Mutating a minibinder against the Jembrana disease virus RNase H domain

The target was the RNase H type-1 domain of the Jembrana disease virus Gag-Pol polyprotein.

Target sequence: IERYPTYYTDGGKKGSKAAAAYWREGKIRREVFPGTNQQAELKAVLMALQDGPAKMNIITDSRYAFEGMREEPETWGREGLWKEIGEELRRKEYVGVSWVPGHKGIGGNTEVDQEVQKALQ

Starting minibinder: VIRYRDGVRPERIEELRRDLARGILVLRLTFIDDRGGTAVAEGIVFRRVRPGAPPEPFDEDAIAAQIERIRRVVAAELAARRRR

Modelled complex:
């Protein structure tokens, strides 16, 4: 049984168009913007942090987002999405971030990937 | 059925202590299924650190639940790899 709510995140890019999304128990938030694949991955994490409660979990397959969140807070304090992620993390009581490999075969990973792909069409 | 091992290498013990003082715990999990498939997944736990207060213990039940969720996602990934 889930102790804290889990948000599945994903991001993608087609051409100059980036899409970011999270999924939790049928609830979806997505955003389309001009940007890179990395920016989409970060935006998805940020949206989950912004909307999630003080104690929560995030699942990502983005090595870029996961490794960056592990780094020193001064790296996050620059500008843009990393700064915003750092600000959200400092306001939380507990955040569990999980990096998982490969294609997402079940559950929220599949749902969030589908929403990203729809948004990029 | 998937089994896993937590891995904290000796050369990372000082890094672990620094992370814990900042309210961070890093997990690296190697999963091995019944068919010999393997996968690695990783986790980061962020816990709020209050200035001037001693660090509170991590929520072990929350960490265990996170590991179980990772296990389920990895199991699905390994099964999907076999369907090719």
């Amino acid at each position: 049984i889930e102790r804290y709510p889990t948000y599945y995140t994903d991001g993608g890019k087609k051409g100059s168009k980036a899409a970011a999304a999270y999924w939790r128990e049928g609830k979806i938030r997505r955003e389309v913007f001009p940007g890179t694949n990395q920016q989409a991955e970060l935006k998805a994490v940020l949206m989950a942090l912004q909307d999630g409660p003080a104690k929560m979990n995030i699942i990502t397959d983005s090595r870029y987002a996961f490794e960056g969140m592990r780094e020193e807070p001064e790296t996050w304090g620059r500008e843009g999405l990393w700064k915003e992620i750092g600000e959200e993390l400092r306001r939380k009581e507990y955040v569990g971030v999980s990096w998982v490999p490969g294609h997402k075969g079940i559950g929220g990973n599949t749902e969030v990937d589908q929403e990203v792909q729809k948004a990029l069409q | 059925v998937i089994r896993y091992r937590d891995g904290v290498r000796p050369e990372r013990i000082e890094e672990l202590r620094r992370d814990l003082a900042r309210g961070i715990l890093v997990l690296r999990l190697t999963f091995i299924d019944d068919r010999g498939g393997t996968a690695v997944a990783e986790g980061i736990v962020f816990r709020r650190v209050r200035p001037g207060a001693p660090p509170e213990p991590f929520d072990e039940d929350a960490i265990a639940a996170q590991i179980e969720r990772i296990r389920r996602v990895v199991a699905a990934e390994l099964a999907a790899r076999r369907r090719r």

All complexes were modeled, and every binding outcome is a prediction drawn from them, not a measurement.

1. Asp61Gln/Ala62Glu, in the binder's helix, reduced predicted binding relative to the starting design, which remained the current lead. Gln61 hydrogen-bonded to target Arg3 instead of packing against it. Glu62 kept alanine's contacts with target Tyr4 and Tyr94 and added hydrogen bonds, but also left Arg3. The new polar bonds may not have repaid the lost packing.

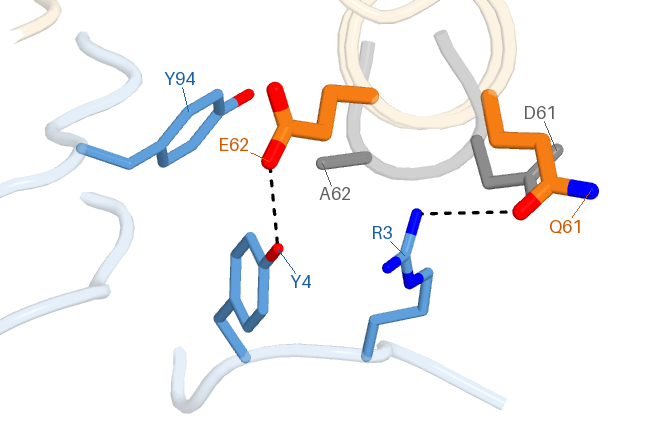
Asp61Gln/Ala62Glu, with old side chains in gray, new ones in orange, and target Arg3, Tyr4 and Tyr94 in blue. Throughout, dashed lines are the polar contacts of just the one model drawn; some don't hold up in repeat predictions, and the text doesn't count them.

2. Ile44Tyr, in the binder's third strand, came out behind in the prediction. Like isoleucine, tyrosine lay against target Phe66, Met69 and Arg70, and it added hydrogen bonds to that helix's backbone. However, binder Phe46 lost its packing with target Met69 and Val95, suggesting that the larger ring disturbed its neighbor.

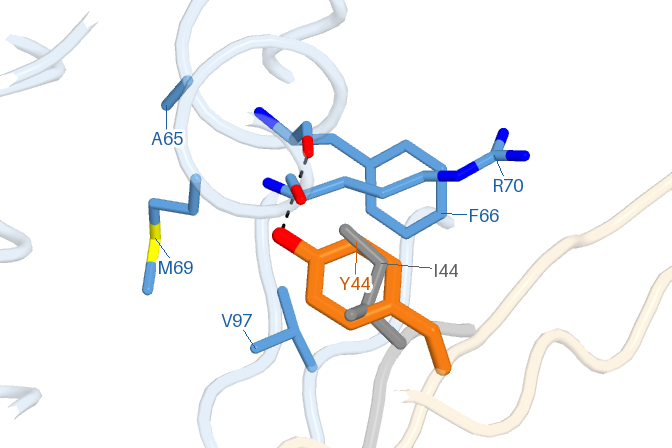
Ile44Tyr beside target Phe66, Met69, Arg70 and Val97.

3. With Ala39Thr/Arg69Ala/Ile70Leu/Arg71Leu, predicted binding was reduced. In the binder's helix, Ala69 gave up arginine's salt bridge to target Glu2 and hydrogen bond to Thr6, while Leu70 still met target Ser98. The other two positions had little contact. The binder also shifted, taking Ile44 off the target helix. Losing Arg69 was a plausible cause, though not an isolated one.

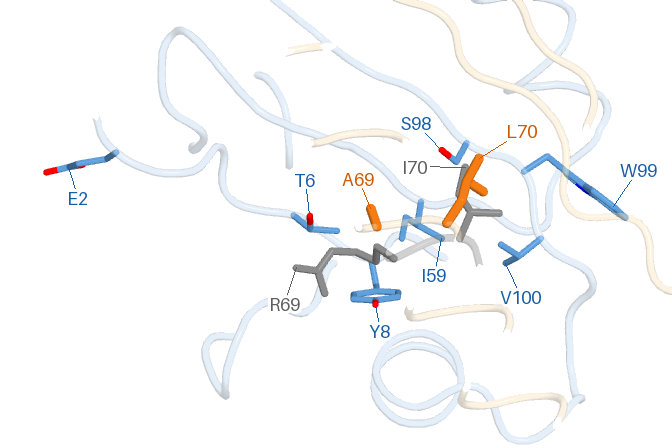
Arg69Ala/Ile70Leu with target Glu2, Thr6, Ile59 and Ser98.

4. Arg12Tyr/Arg81Met fell behind the current lead in the prediction. Position 12, in the first strand, made no lasting target contact, and Met81, in the helix, lost only a glancing touch with target Pro101. These local contacts did not explain the result.

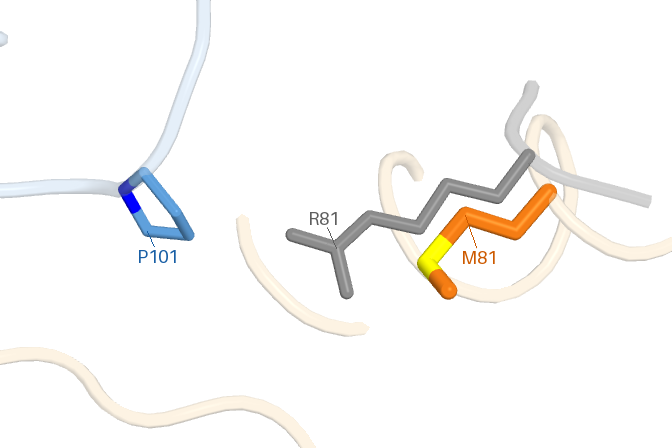
Arg81Met near target Pro101.

5. Glu77Arg reduced predicted binding. This helix position faced a target loop, where glutamate had met Gly102 and His103. Arginine still hydrogen-bonded to target His103 and reached Ile106, but the distant salt bridges to target Glu72 and Glu93 from binder Arg22 and Arg48 disappeared. The charge reversal may have acted indirectly.

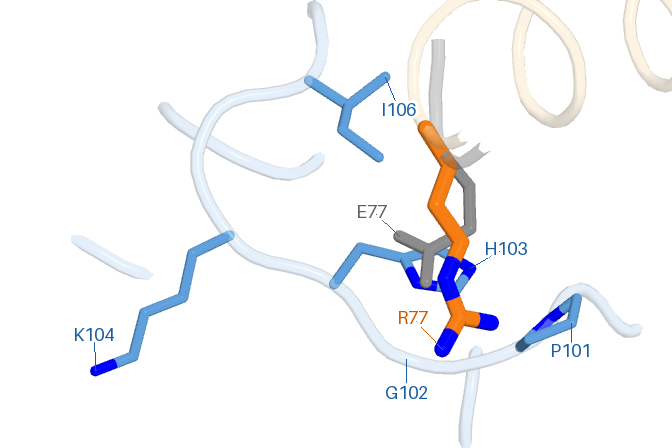
Glu77Arg with target Gly102, His103 and Ile106.

6. Val73Asn greatly improved predicted binding, and this mutant became the current lead. From the binder's helix, valine had touched target Val100, whereas asparagine reached Ile106 as well. Elsewhere, binder Arg17 engaged target Arg70 and Glu72, while binder Glu42 lost its bonds to target Arg63 and Trp99 but escaped the like charge of Glu67. A small polar residue may suit this site, although the contacts did not explain so large a gain.

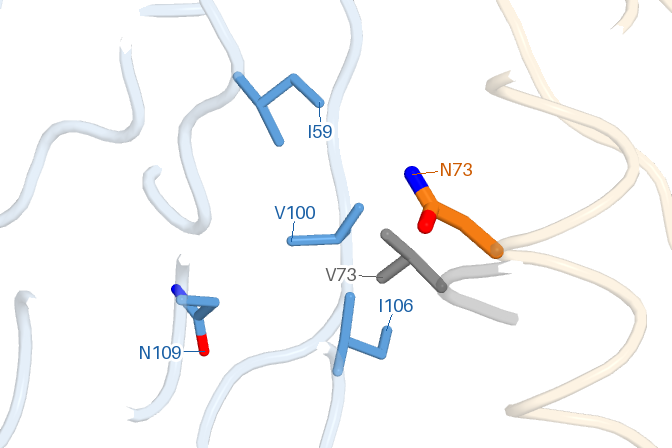
Val73Asn among target Ile59, Val100, Ile106 and Asn109.

7. Gly43Leu/Ile44Ala, both in the third strand, came out behind in the prediction. Leu43 rested on target Gly96, where glycine had offered almost no contact. Ala44 kept the backbone bond to target Val97 and contact with Phe66, but no longer reached Met69 or Arg70. Binder Arg17 also lost its bonds, so the cost could not be assigned to one change.

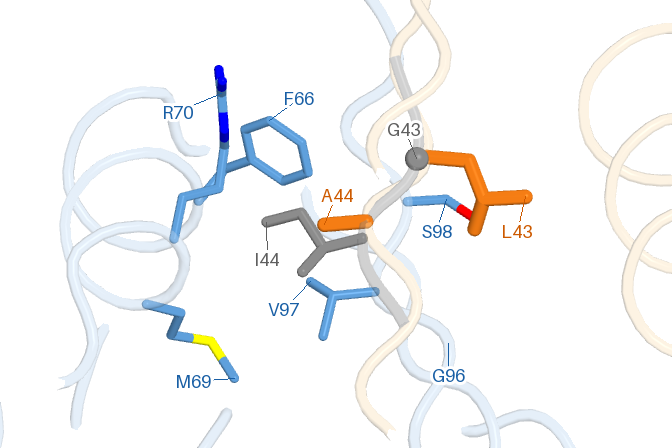
Gly43Leu/Ile44Ala with target Phe66, Met69, Arg70 and Gly96.

8. Predicted binding was reduced for Phe46Leu/Asn73Leu. The third strand's Phe46 had filled a hydrophobic patch of target Met69, Trp76, Leu89, Val95 and Val97, of which the smaller leucine reached only Leu89 and Val95. Leu73 added contact with target Ile59. Poorer filling of the patch, loss of the asparagine, or both could have been responsible.

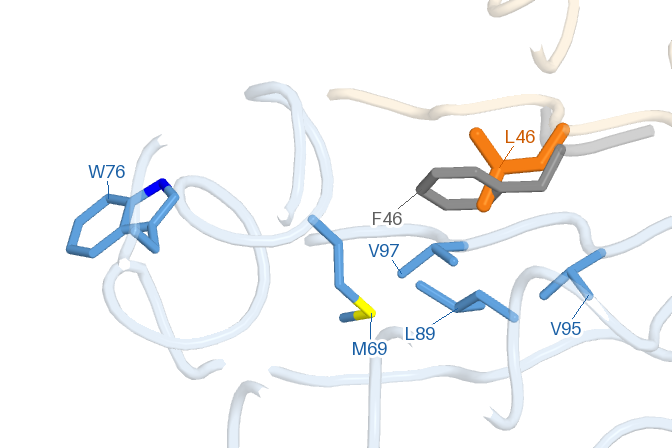
Phe46Leu amid target Met69, Trp76, Leu89, Val95 and Val97.

9. Arg48Lys/Ile63Val trailed the current lead in the prediction. In the loop after the third strand, lysine kept the backbone bond to target Glu93 but lost the salt bridge. Helix position 63 only grazed target Tyr94 either way. Arginine's longer reach and broader charged group may matter here.

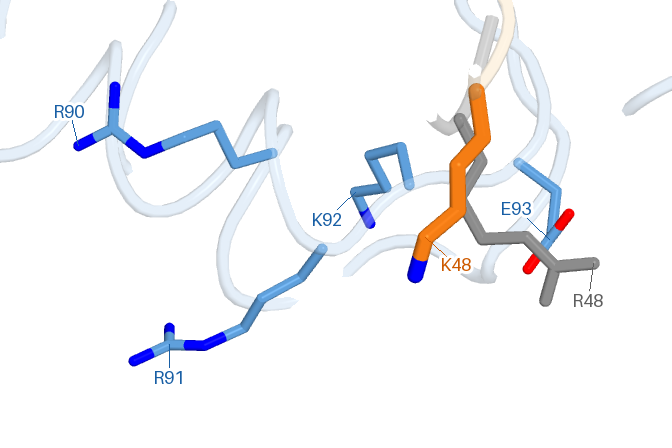
Arg48Lys near target Lys92 and Glu93.

10. Ala53Leu/Arg69Glu reduced predicted binding. Loop position 53 stayed out of the interface. Glu69 retained contacts with target Tyr8 and Ile59 but lost those with Thr6 and Glu2, including the salt bridge. An acidic side chain was probably a poor partner for that glutamate.

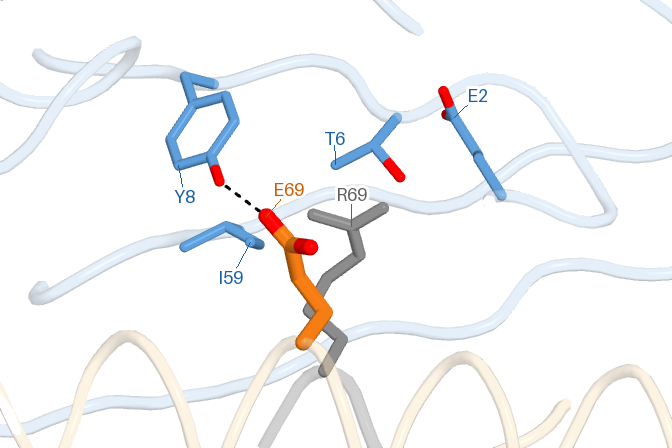
Arg69Glu with target Glu2, Thr6, Tyr8 and Ile59.

11. Val45Ile came out far behind in the prediction. Both side chains sat against target Tyr94 from the third strand. The extra carbon may have strained a close fit, and binder Arg17 lost its bonds, but milder setbacks shared that loss. The size of the drop remained unexplained.

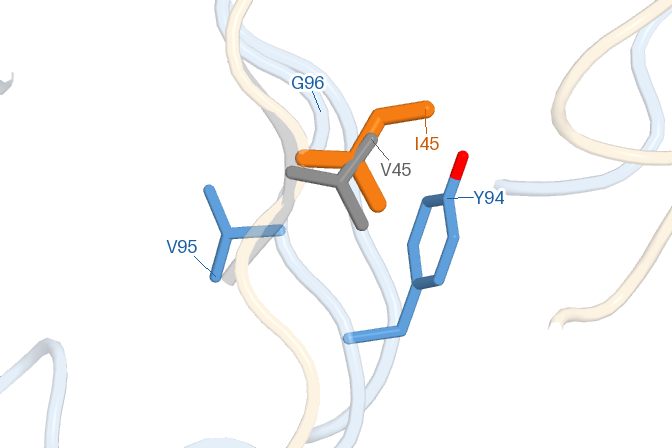
Val45Ile beside target Tyr94, Val95 and Gly96.

12. Asp61Glu/Arg84Trp sharply reduced predicted binding. In the current lead, Asp61 formed a salt bridge with target Arg3, and the terminal Arg84 lay near the like charge of target Lys104. The mutant could not be placed reliably on the target, so its contacts offered no explanation.

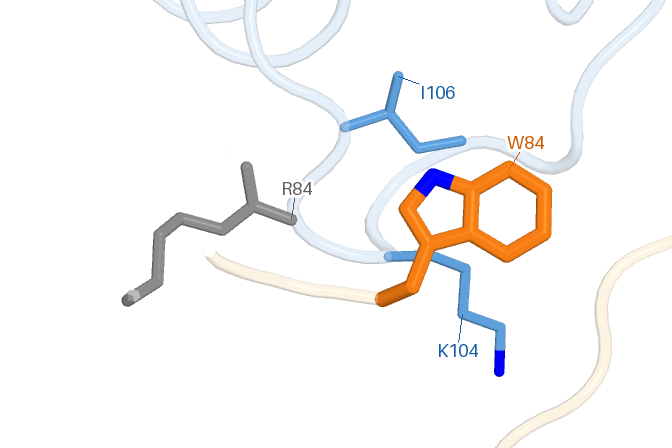
Arg84Trp near target Lys104 and Ile106, with the old binder laid onto the new pose.

13. Gly37Glu/Gly43Leu/Ile44Ala/Ala64Arg finished behind in the prediction. Strand position 37 and helix position 64 had no stable contacts before or after. As in mutant 7, Leu43 met target Gly96, Ala44 covered less of the target helix, and binder Arg17 let go of the target.

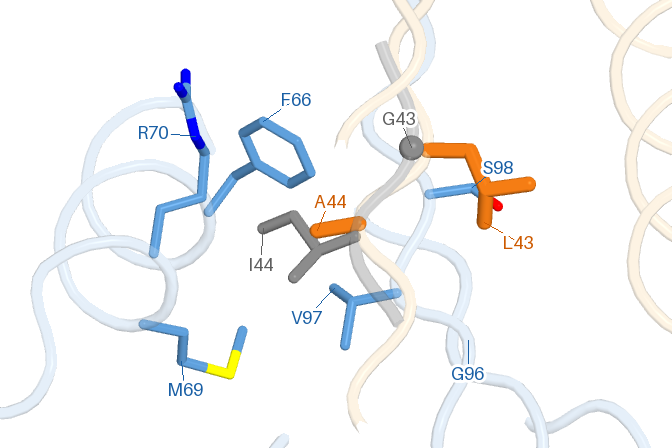
Gly43Leu/Ile44Ala near target Phe66, Gly96, Val97 and Ser98.

14. For Arg22Tyr/Gly43Trp/Arg48Trp/Arg72Thr, predicted binding was greatly reduced. The loop residue Tyr22 touched target Glu72 without arginine's salt bridge, and Trp48 abandoned target Glu93, backbone bond included, for Arg90. Trp43 gained packing against target Val97 and Ser98, while binder position 72 remained uninvolved. Added aromatic surface apparently could not replace the lost polar links.

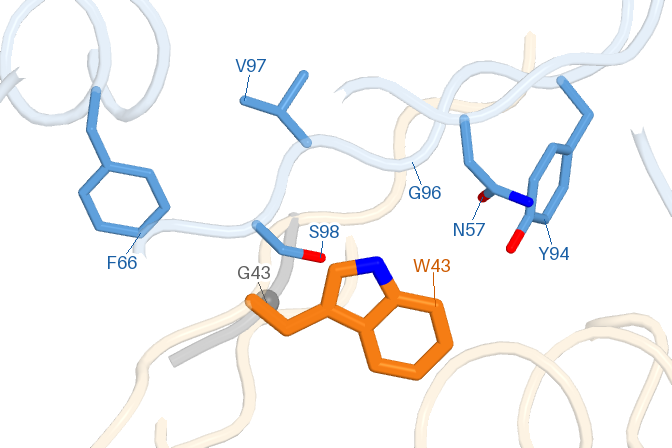
Gly43Trp with target Gly96, Val97 and Ser98.

15. Arg5Ala/Ala21Pro/Ile44Ala/Ala64Arg came out slightly ahead in the prediction, and all four mutations were carried forward. Only position 44 touched the target, its packing shrinking to target Phe66 while the backbone bond to Val97 held. Binder Glu42 regained its salt bridge to target Arg63 and backbone bond to Trp99, perhaps compensating. No single mutation could be credited.

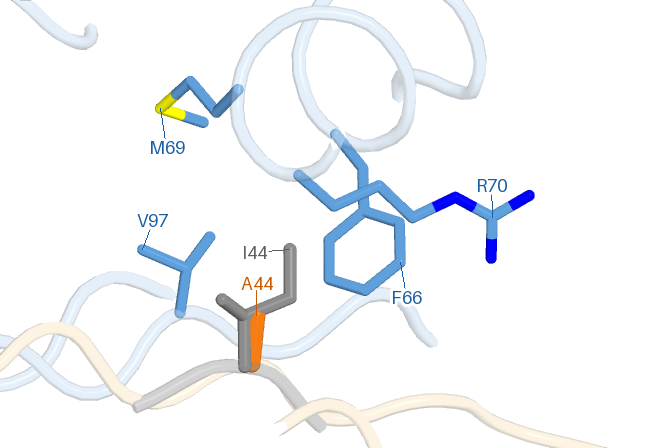
Ile44Ala with target Phe66, Met69, Arg70 and Val97.

16. Gly43Leu/Pro57Ala improved predicted binding and became the current lead. Leu43 settled against target Gly96, whose lack of a side chain probably left room, while loop position 57 made no stable contact. Binder Gln66 turned from target Tyr94, Gly96 and Val97 toward Asn57. Leu43 with Ala44 had fallen behind in mutants 7 and 13, so the gain may have depended on Pro57Ala or the other inherited mutations.

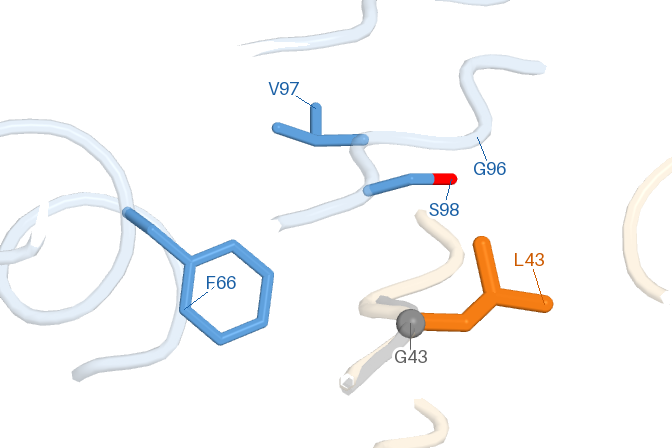
Gly43Leu alongside target Phe66, Gly96, Val97 and Ser98.

17. Ala44Tyr/Arg47His/Arg48Asp/Ile70Thr reduced predicted binding. Tyr44 covered more of the target helix, His47 met target Tyr94, and Thr70 added a hydrogen bond to target Ser98. However, Asp48 lost the salt bridge to target Glu93, and binder Phe46 left target Met69, as in mutant 2. Charge reversal and crowding were both plausible causes.

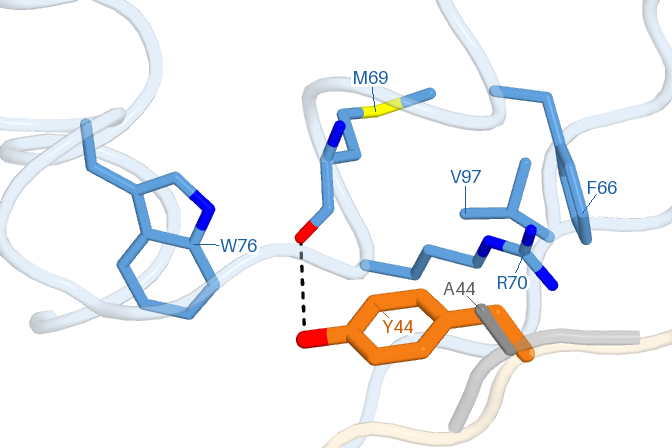
Ala44Tyr among target Phe66, Met69, Arg70, Trp76 and Val97.

18. Ile24Met left predicted binding essentially unchanged and was not kept. In the second strand, methionine leaned on target Arg70, which isoleucine had only brushed. Binder Glu42 lost its salt bridge to target Arg63, possibly offsetting that gain.

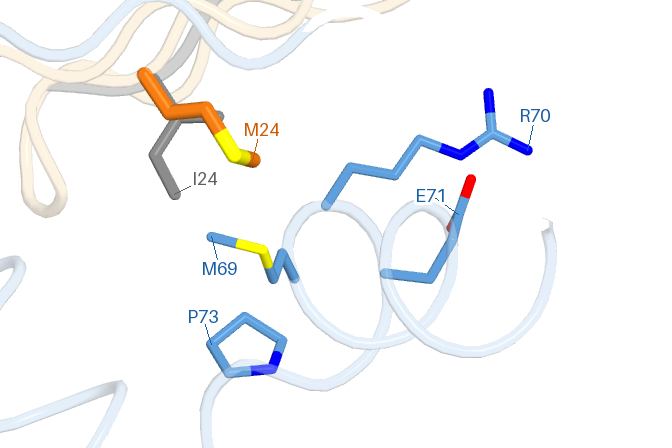
Ile24Met near target Arg70, Glu71 and Pro73.

The best design overall was mutant 16, carrying Arg5Ala/Ala21Pro/Gly43Leu/Ile44Ala/Pro57Ala/Ala64Arg/Val73Asn. It came out far ahead of the starting design in the prediction, with a confidently modeled interface.

Final sequence: VIRYADGVRPERIEELRRDLPRGILVLRLTFIDDRGGTAVAELAVFRRVRPGAPPEAFDEDAIRAQIERIRRNVAAELAARRRR

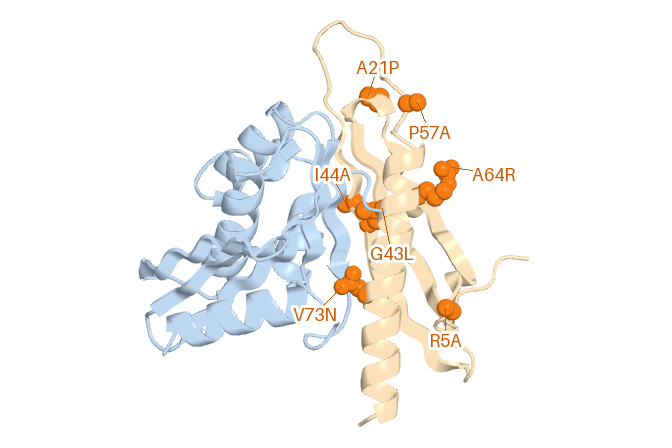
The final complex, with the target pale blue, the binder pale orange, and side chains that differ from the start as orange spheres.

The predictions favored a binder whose third strand paired with target Trp99, Val97 and Val95 through the backbones of positions 42, 44 and 46. The preferred side chains there were acidic Glu42 for target Arg63 and Arg70, compact Val45 against target Tyr94, and aromatic Phe46 in the hydrophobic patch. Leu43 and a small Ala44 suited only some sequence backgrounds.

Around that strand, the predictions favored complementary charges: binder Arg22, Arg48 and Arg69 opposite target Glu72, Glu93 and Glu2, and binder Asp59 opposite target Arg3. The clearest single gain came from the small, polar Asn73, which hydrogen-bonded to target Tyr8 in the final model.

Isoleucine at binder position 45, tyrosine at 44 and arginine at 77 were each disfavored alone. Every mutant that replaced Phe46, Arg48 or Arg69 also fell behind, though always alongside other mutations. Extra bulk or hydrogen bonds did not ensure better predicted binding, especially when existing contacts were displaced.